The target is an AsnC family transcriptional regulator from Hyphomicrobiaceae, or possibly one domain of it. The site is a surface of beta strands with an adjoining acidic loop.

Target sequence: MLNLYLFIELLGAANPTAVLNEIKALDVESCDIRNVVQLADDKLVAHVDCENGAAATRVVVEDITGVEGVVQTNIIAVVEPTKD

Starting minibinder, 94 residues: SNWPERAVKKSKDELDDETIKFLLDIVRFGAGAFPQAYTLVILAAKAKDPKDLRKALELLDELEKKLPGLDPEYARKVKEGIDFARKLAKEKLN

Structure prediction before any mutation:
Amino acid sequence: MLNLYLFIELLGAANPTAVLNEIKALDVESCDIRNVVQLADDKLVAHVDCENGAAATRVVVEDITGVEGVVQTNIIAVVEPTKD
Amino acid sequence: SNWPERAVKKSKDELDDETIKFLLDIVRFGAGAFPQAYTLVILAAKAKDPKDLRKALELLDELEKKLPGLDPEYARKVKEGIDFARKLAKEKLN
């Protein structure tokens, strides 16, 4: 499992609440969108858990960035869960 | 340019405790210097708990150590955010 922390930039005209809700509602097979938070009118941050690196790339490049109003999605951290 | 002040102006009026803790994680685990600085500006402006403000100051110090490895113009933009956030967090703690 890979934990992704994402920095998401929006179009200036986008409705950040609507975009946030669309991202939260995404049904992505290999990833779980754990949290999405509005940082500013044009910036969101997100926490996503993905099964592997291929799933992580797809959710960022295709799923989240494909939401209307999203300009760019940057992976700012990739964290592996700590084993007990 | 005055991006840190504009960032605060664009931010939500209130952030709950869960959001503050999430933003601290974003900075703690993040590798992107400008996203970290941006988030720390918001944390300095919106965190109310002194423990969270002190943690933000620690993270600002760590981020500043990364500046010499960055493109000079990018580093100057990041440092603008660091200086703004540090001043604001210190004012709120005093």
């Amino acid at each position: 499992m890979l934990n992704l922390y994402l920095f998401i930039e929006l179009l200036g005209a986008a409705n950040p609440t609507a975009v946030l809700n669309e991202i939260k509602a995404l049904d992505v097979e290999s990833c779980d969108i754990r949290n999405v938070v509005q940082l500013a009118d044009d910036k969101l941050v997100a926490h996503v858990d993905c099964e592997n690196g291929a799933a992580a790339t797809r959710v960022v490049v295709e799923d989240i960035t494909g939401v209307e109003g999203v300009v760019q999605t940057n992976i700012i951290a990739v964290v592996e869960p700590t084993k007990d | 340019s005055n991006w840190p002040e504009r960032a605060v102006k664009k931010s939500k009026d209130e952030l709950d405790d869960e959001t503050i803790k999430f933003l601290l994680d974003i900075v703690r685990f993040g590798a992107g210097a400008f996203p970290q600085a941006y988030t720390l500006v918001i944390l300095a402006a919106k965190a109310k708990d002194p423990k969270d403000l002190r943690k933000a100051l620690e993270l600002l110090d760590e981020l500043e150590k990364k500046l010499p490895g960055l493109d000079p113009e990018y580093a100057r933009k990041v440092k603008e955010g660091i200086d703004f956030a540090r001043k604001l967090a210190k004012e709120k703690l005093n």

Every structure and outcome here comes from computation, and none from measurement. Edits always refer to binder residues.

## Design 1

What does I26->F/K90->E, in helices 2 and 5, do to the starting design?

Predicted binding is greatly reduced. Binder I26 lay against target Y5, V45 and I76, while K90 had no lasting contact. The variant cannot be placed reliably, so contacts do not show whether the larger ring or the charge reversal is responsible.

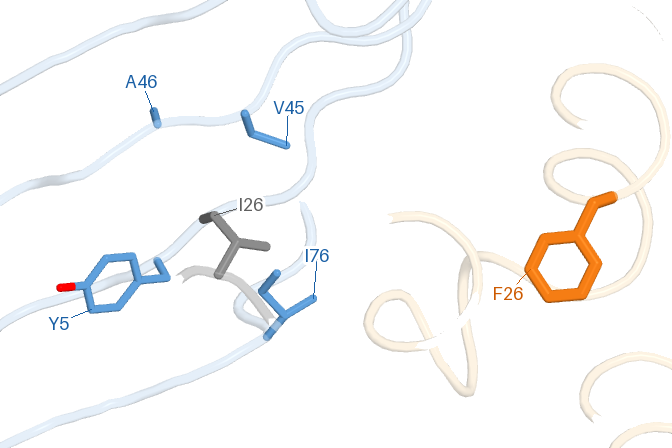
I26->F overlaid on the earlier pose, with the old side chain gray, the new one orange, and target Y5, V45 and I76 blue. In every panel, a dashed line is a polar contact in that particular model; the text follows the consensus of the predictions, so the two can differ.

## Design 2

How does I26->K/F29->Y, both in helix 2, fare?

Predicted affinity falls steeply, leaving no dependable bound structure. Lysine brings a charge to the hydrophobic patch at target V45 and I76, which is probably costly. Tyrosine also adds a hydroxyl where binder F29 met target Y5 and V79, and the effects cannot be separated.

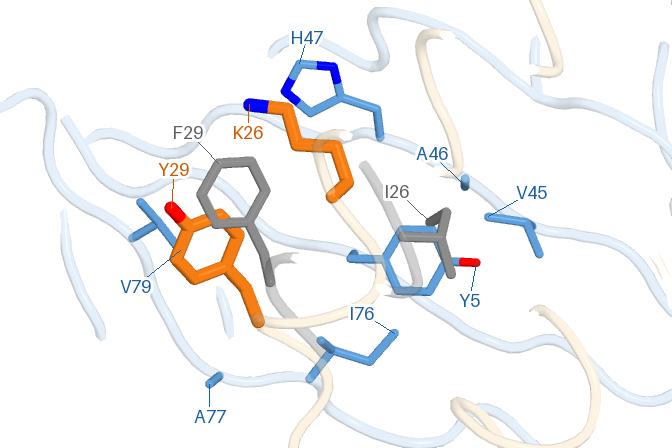
I26->K/F29->Y beside target Y5, V45, I76 and V79.

## Design 3

What follows from A31->P/D61->E, in a loop and helix 4?

The design comes out far behind in the prediction, its placement uncertain. Binder A31 made a backbone hydrogen bond with target I76, whereas D61 had no steady partner. Proline lacks an amide hydrogen and restricts the backbone, so it may disrupt that pairing.

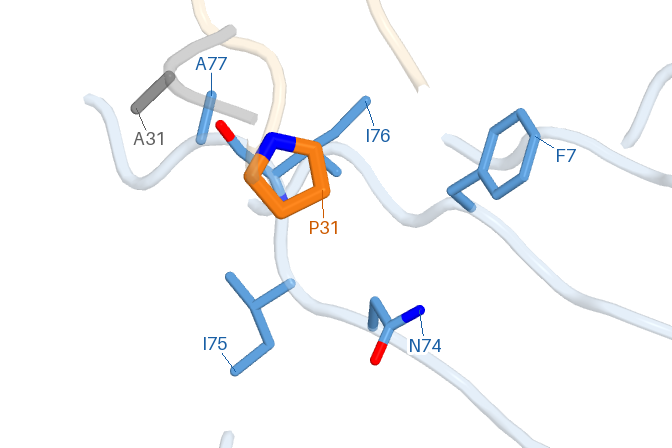
A31->P overlaid on the earlier pose, near target I75, I76 and A77.

## Design 4

Does P35->L in helix 3 help or hurt?

It is expected to hurt badly. Binder P35 rested on target F7, and with leucine no clear binding mode emerges. The compact proline ring may fit that spot, or shape the helix, in a way leucine cannot.

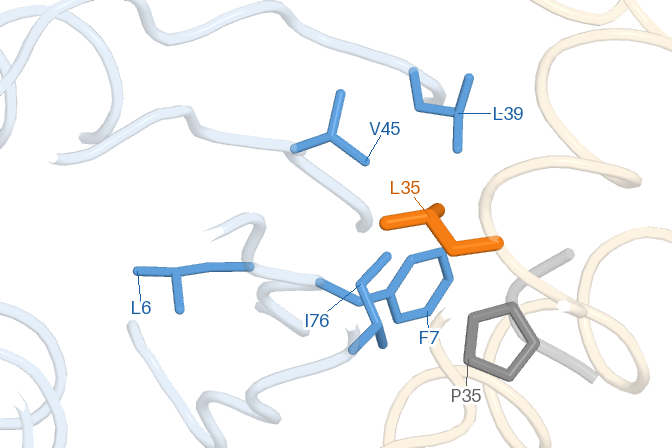
P35->L overlaid on the earlier pose, near target F7 and I76.

## Design 5

What happens with F22->Q/Y38->S, in helices 2 and 3?

Predicted binding is sharply reduced, and the complex is poorly defined. Binder F22 covered target Y5, V37, V45, A46 and H47, while binder Y38 covered target F7, L39, A40 and K43. Smaller polar side chains presumably cannot replace these broad aromatic surfaces.

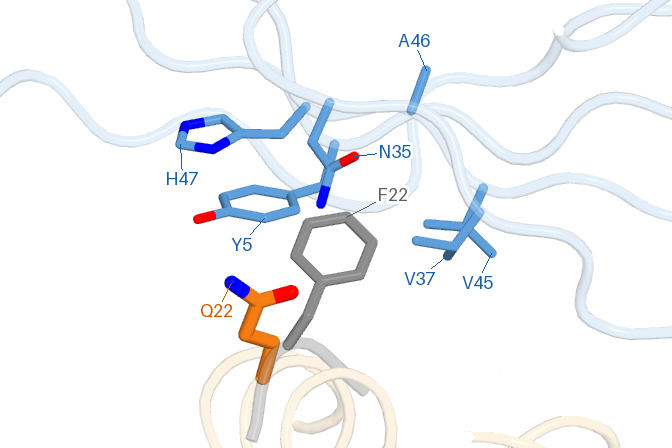
F22->Q among target Y5, V37, V45 and H47.

## Design 6

How does the loop edit G30->L turn out?

Predicted affinity falls a long way. Binder G30 only grazed target I76 and A77, yet the variant has no reliable placement. The loop may need glycine's small size or unusual backbone freedom.

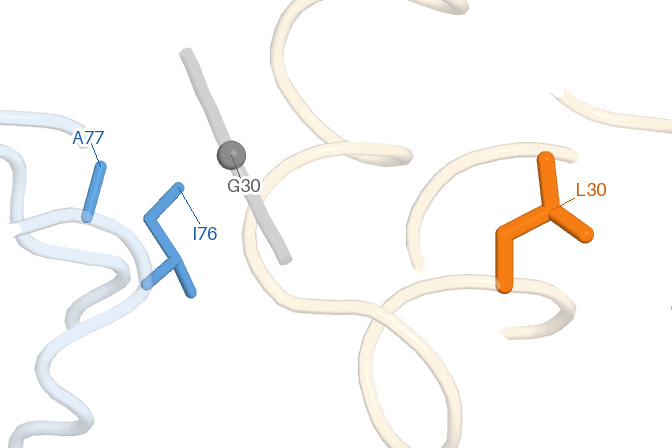
G30->L overlaid on the earlier pose, beside target I76 and A77.

## Design 7

What is the effect of L57->D in helix 4?

It is expected to hurt severely. Binder L57 had no persistent target contact, and the variant's bound structure is uncertain. A charge replacing leucine may destabilize the binder's own helical packing.

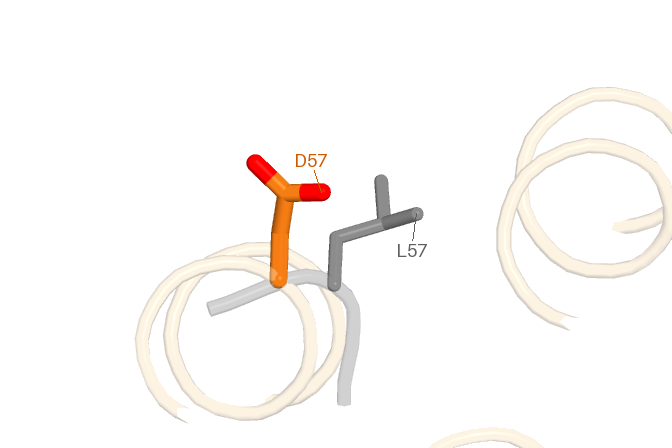
L57->D overlaid on the earlier pose, with no target residue close enough to draw.

## Design 8

Where does the loop edit D13->Q leave the design?

It comes out far ahead in the prediction. Binder D13 had no steady partner, but Q13 lies against target Q38. Nearby, binder S11 gains a hydrogen bond to the target L39 backbone and contact with target A40, and binder K12 meets target D41, although binder I26 leaves target I76. Removing a negative charge may let this segment settle beside the acidic target loop. This becomes the best design so far.

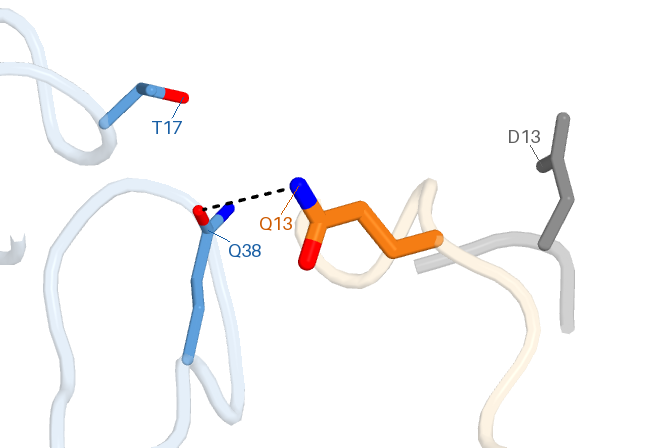
D13->Q beside target T17 and Q38.

## Design 9

With Q13 carried forward in the binder, what does I26->F/F29->V do in helix 2?

Predicted binding is improved, and both edits are kept. Binder F26 retains target Y5 and V45 and adds target L6, F7 and I76. Binder V29 stays on target Y5 and trades target V79 for A77. Since I26->F also appeared in design 1, the ring may need a smaller neighbour one helical turn away, though K90->E could instead explain that earlier loss.

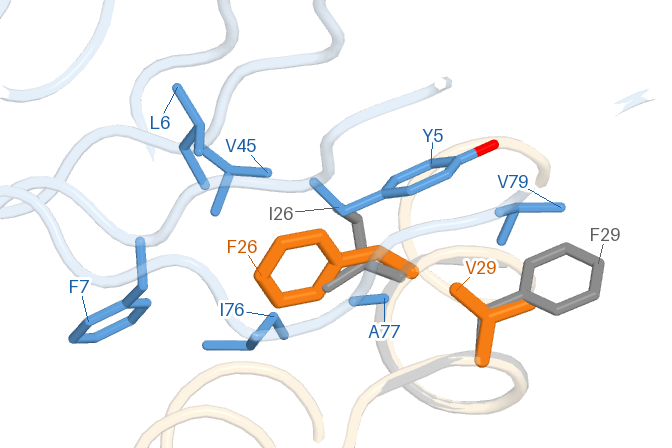
I26->F/F29->V against target Y5, L6, F7, I76 and A77.

## Design 10

How does V29->I/G30->D, where helix 2 meets the loop, compare?

The modelled interface deteriorates greatly. Binder I29 adds target V79, and D30 merely brushes target I76. However, binder A31 loses its backbone bond to target I76, though it now packs there, and binder F26 loses target L6 and F7. As in design 6, replacing glycine may distort the loop.

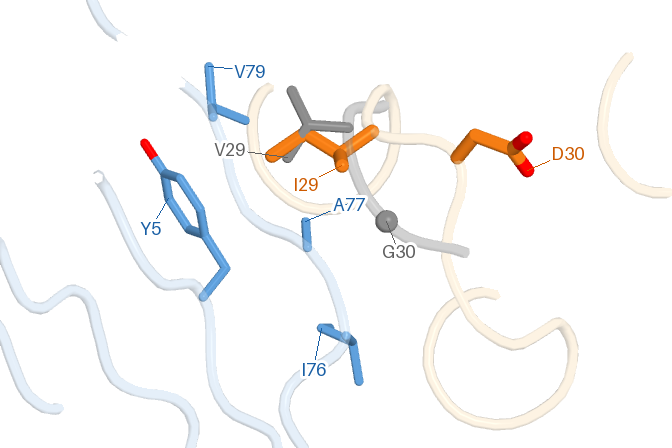
V29->I/G30->D near target Y5, I76, A77 and V79.

## Design 11

What comes of L23->F/V29->N in helix 2?

Predicted affinity falls sharply. Binder F23 keeps target L39 and adds target V37 and V45, while binder N29 keeps target Y5 and shifts from target A77 to V79. These contacts do not explain the loss. Crowding by the ring or partial burial of the polar amide might.

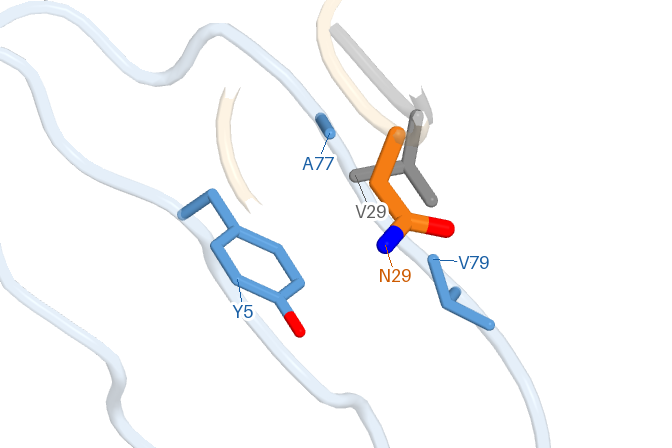
V29->N beside target Y5, A77 and V79.

## Design 12

What does Q13->K do in the loop?

Predicted binding is essentially unchanged, so glutamine stays. Binder Q13 only skims target T17 and Q38 in the best design so far, while lysine hydrogen-bonds to the first and rests on the second. This fits the idea that removing aspartate mattered more than installing glutamine.

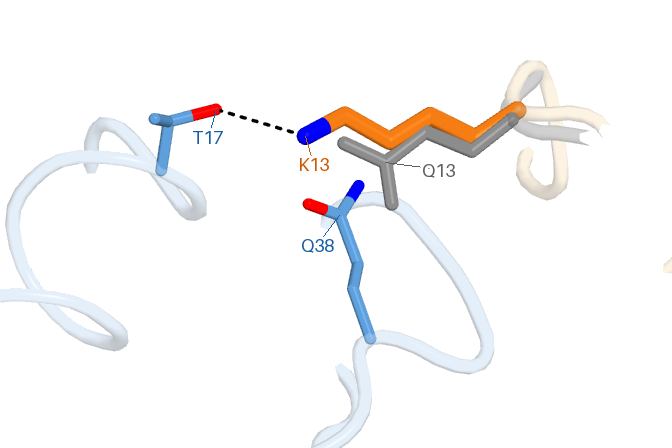
Q13->K beside target T17 and Q38.

## Design 13

Does T19->I in helix 2 help or hurt?

It is expected to hurt greatly, and no trustworthy complex results. Binder T19 sat against target V37. Isoleucine would seem to suit that hydrophobic partner, so threonine's smaller size or hydroxyl may matter.

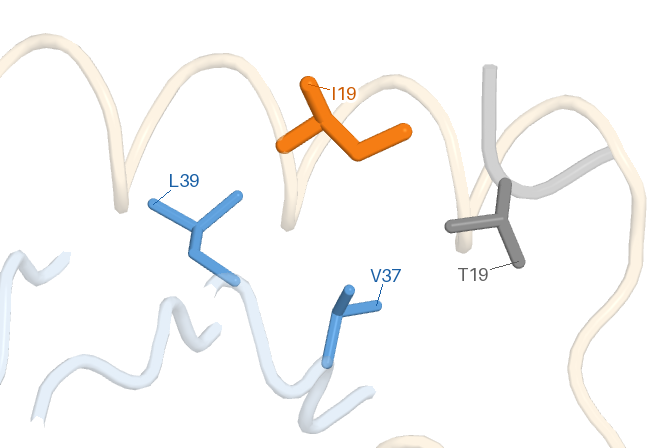
T19->I overlaid on the earlier pose, near target V37 and L39.

## Design 14

How does A7->Q/L23->A, in helices 1 and 2, perform?

It comes out far behind in the prediction. Binder A23 hardly reaches target L39, which leucine covered, and binder Q7 loses alanine's faint contact with target A40. Binder K10 and K12 also lose their bonds to target D41. Reduced hydrophobic packing and a loosened loop may both contribute.

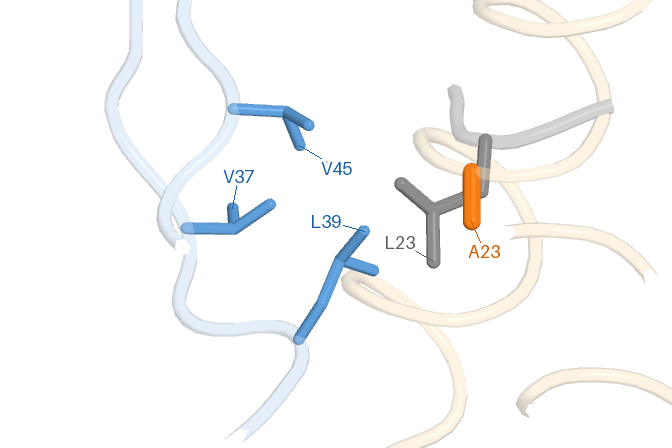
L23->A near target V37, L39 and V45.

## Design 15

What results from V29->L/I42->L, in helices 2 and 3?

The modelled interface deteriorates markedly. Binder L29 keeps target Y5 but loses target A77, and binder L42 still meets target L39. The backbone bonds from binder K10 and S11 to target D41 and L39 vanish, while K10's salt bridge moves from target D42 to D41. Altered branching may shift the whole binder, despite a new hydrogen bond from its T19 to target N35.

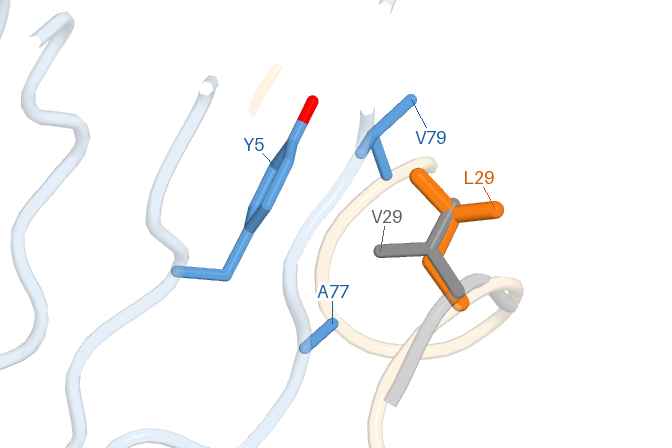
V29->L beside target Y5, A77 and V79.

## Design 16

What happens with K10->Y/F22->D, in helices 1 and 2?

Predicted binding is greatly reduced. Binder Y10 still touches target D41 but loses the backbone bond there and the salt bridge to target D42. Binder D22 hydrogen-bonds to target H47 but gives up target Y5, V37 and V45. New polar contacts apparently do not cover these losses.

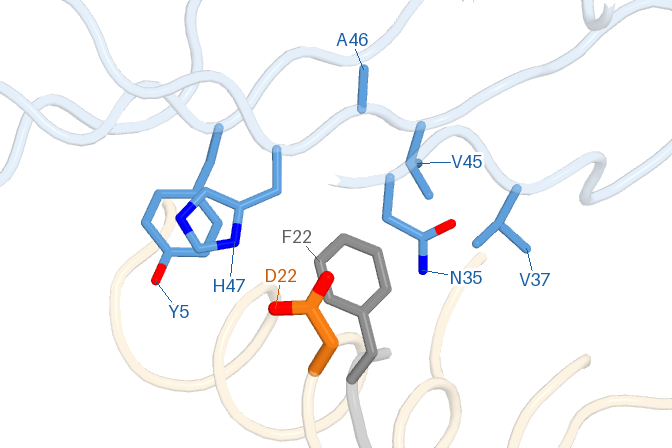
F22->D among target Y5, V37, V45 and H47.

## Design 17

How does K10->E/P35->N, in helices 1 and 3, fare?

Predicted affinity falls steeply, with no settled binding mode. Glutamate may be repelled by target D41 and D42, which lysine engaged. Asparagine replaces the proline that lay on target F7 and I76. Either edit could be responsible.

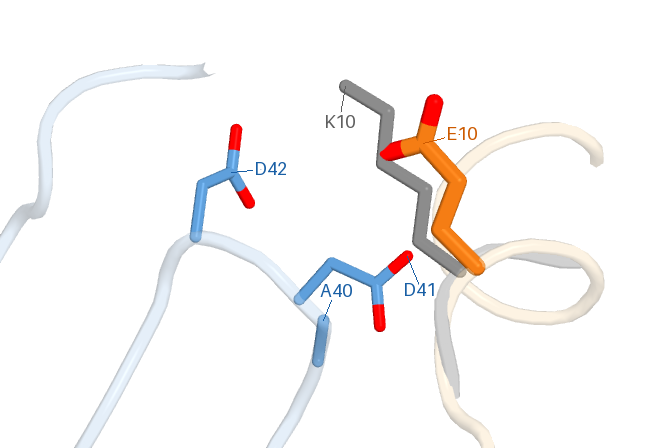
K10->E overlaid on the earlier pose, near target A40, D41 and D42.

## Design 18

What do the loop edits L15->Y/G32->T do?

Predicted affinity rises, making this the best design so far. Both old residues made only glancing contact. Now binder Y15 lies on target V37 and hydrogen-bonds to the target Q38 backbone, and binder T32 rests on target I76. Binder F22 trades target V45 for N35. Both edits plausibly extend the interface, but neither is tested alone.

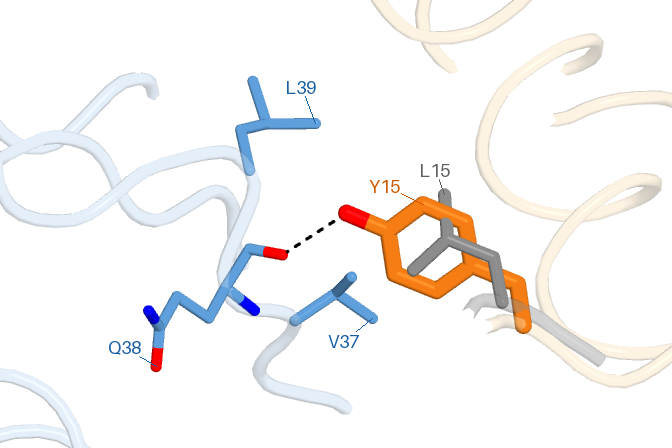
L15->Y beside target V37, Q38 and L39.

## Design 19

How does K10->H/Q13->Y, in helix 1 and the following loop, compare?

Predicted binding is reduced. Binder Y13 keeps contact with target Q38 and adds a hydrogen bond to it. Binder H10, however, loses the backbone bond to target D41 and the salt bridge to target D42, which probably outweighs that gain.

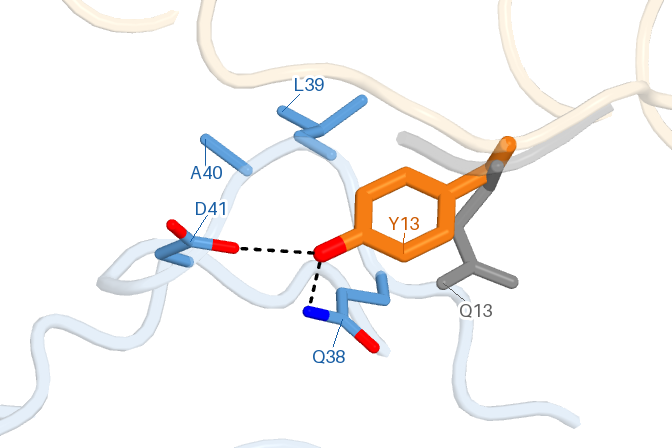
Q13->Y near target Q38, L39, A40 and D41.

## What the target wants

Design 18 is the best overall, far ahead of the start in the prediction. It carries D13->Q/L15->Y/I26->F/F29->V/G32->T.

Final sequence: SNWPERAVKKSKQEYDDETIKFLLDFVRVGATAFPQAYTLVILAAKAKDPKDLRKALELLDELEKKLPGLDPEYARKVKEGIDFARKLAKEKLN

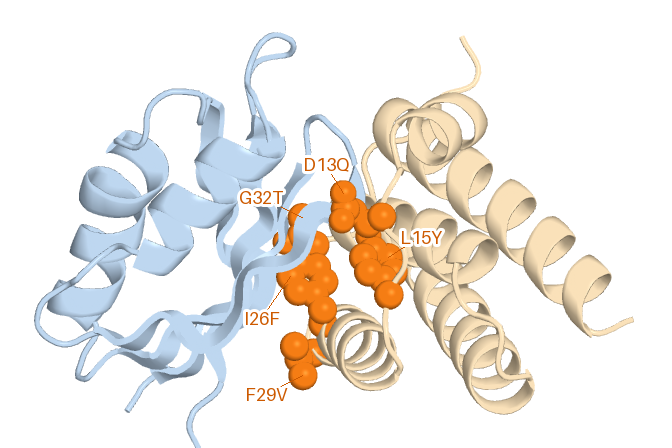
The final complex, with the target pale blue, the binder pale orange and side chains that differ from the start as orange spheres.

The predictions favor aromatic cover for the target's strands: binder F22 on target Y5, V37 and H47, binder F26 on target Y5, F7, V45 and I76, and binder Y38 on target F7 and L39. Smaller binder residues T19, L23, V29, P35 and I42 fill in around them, and F26 is favored in combination with V29.

At one edge, they favor binder K10 and K12 facing target D41 and D42, glutamine or lysine at binder position 13, and binder S11 and Y15 bonded to the target backbone. At the other, they favor binder G30, A31 with its backbone bond, and T32, all beside target I76.

They disfavor polar replacements in the hydrophobic patch, aspartate at binder positions 13 and 57, and the tested replacements of binder K10, T19, G30 and P35, although much of this evidence comes from paired edits. Extra bulk or extra contacts alone do not reliably improve predicted binding.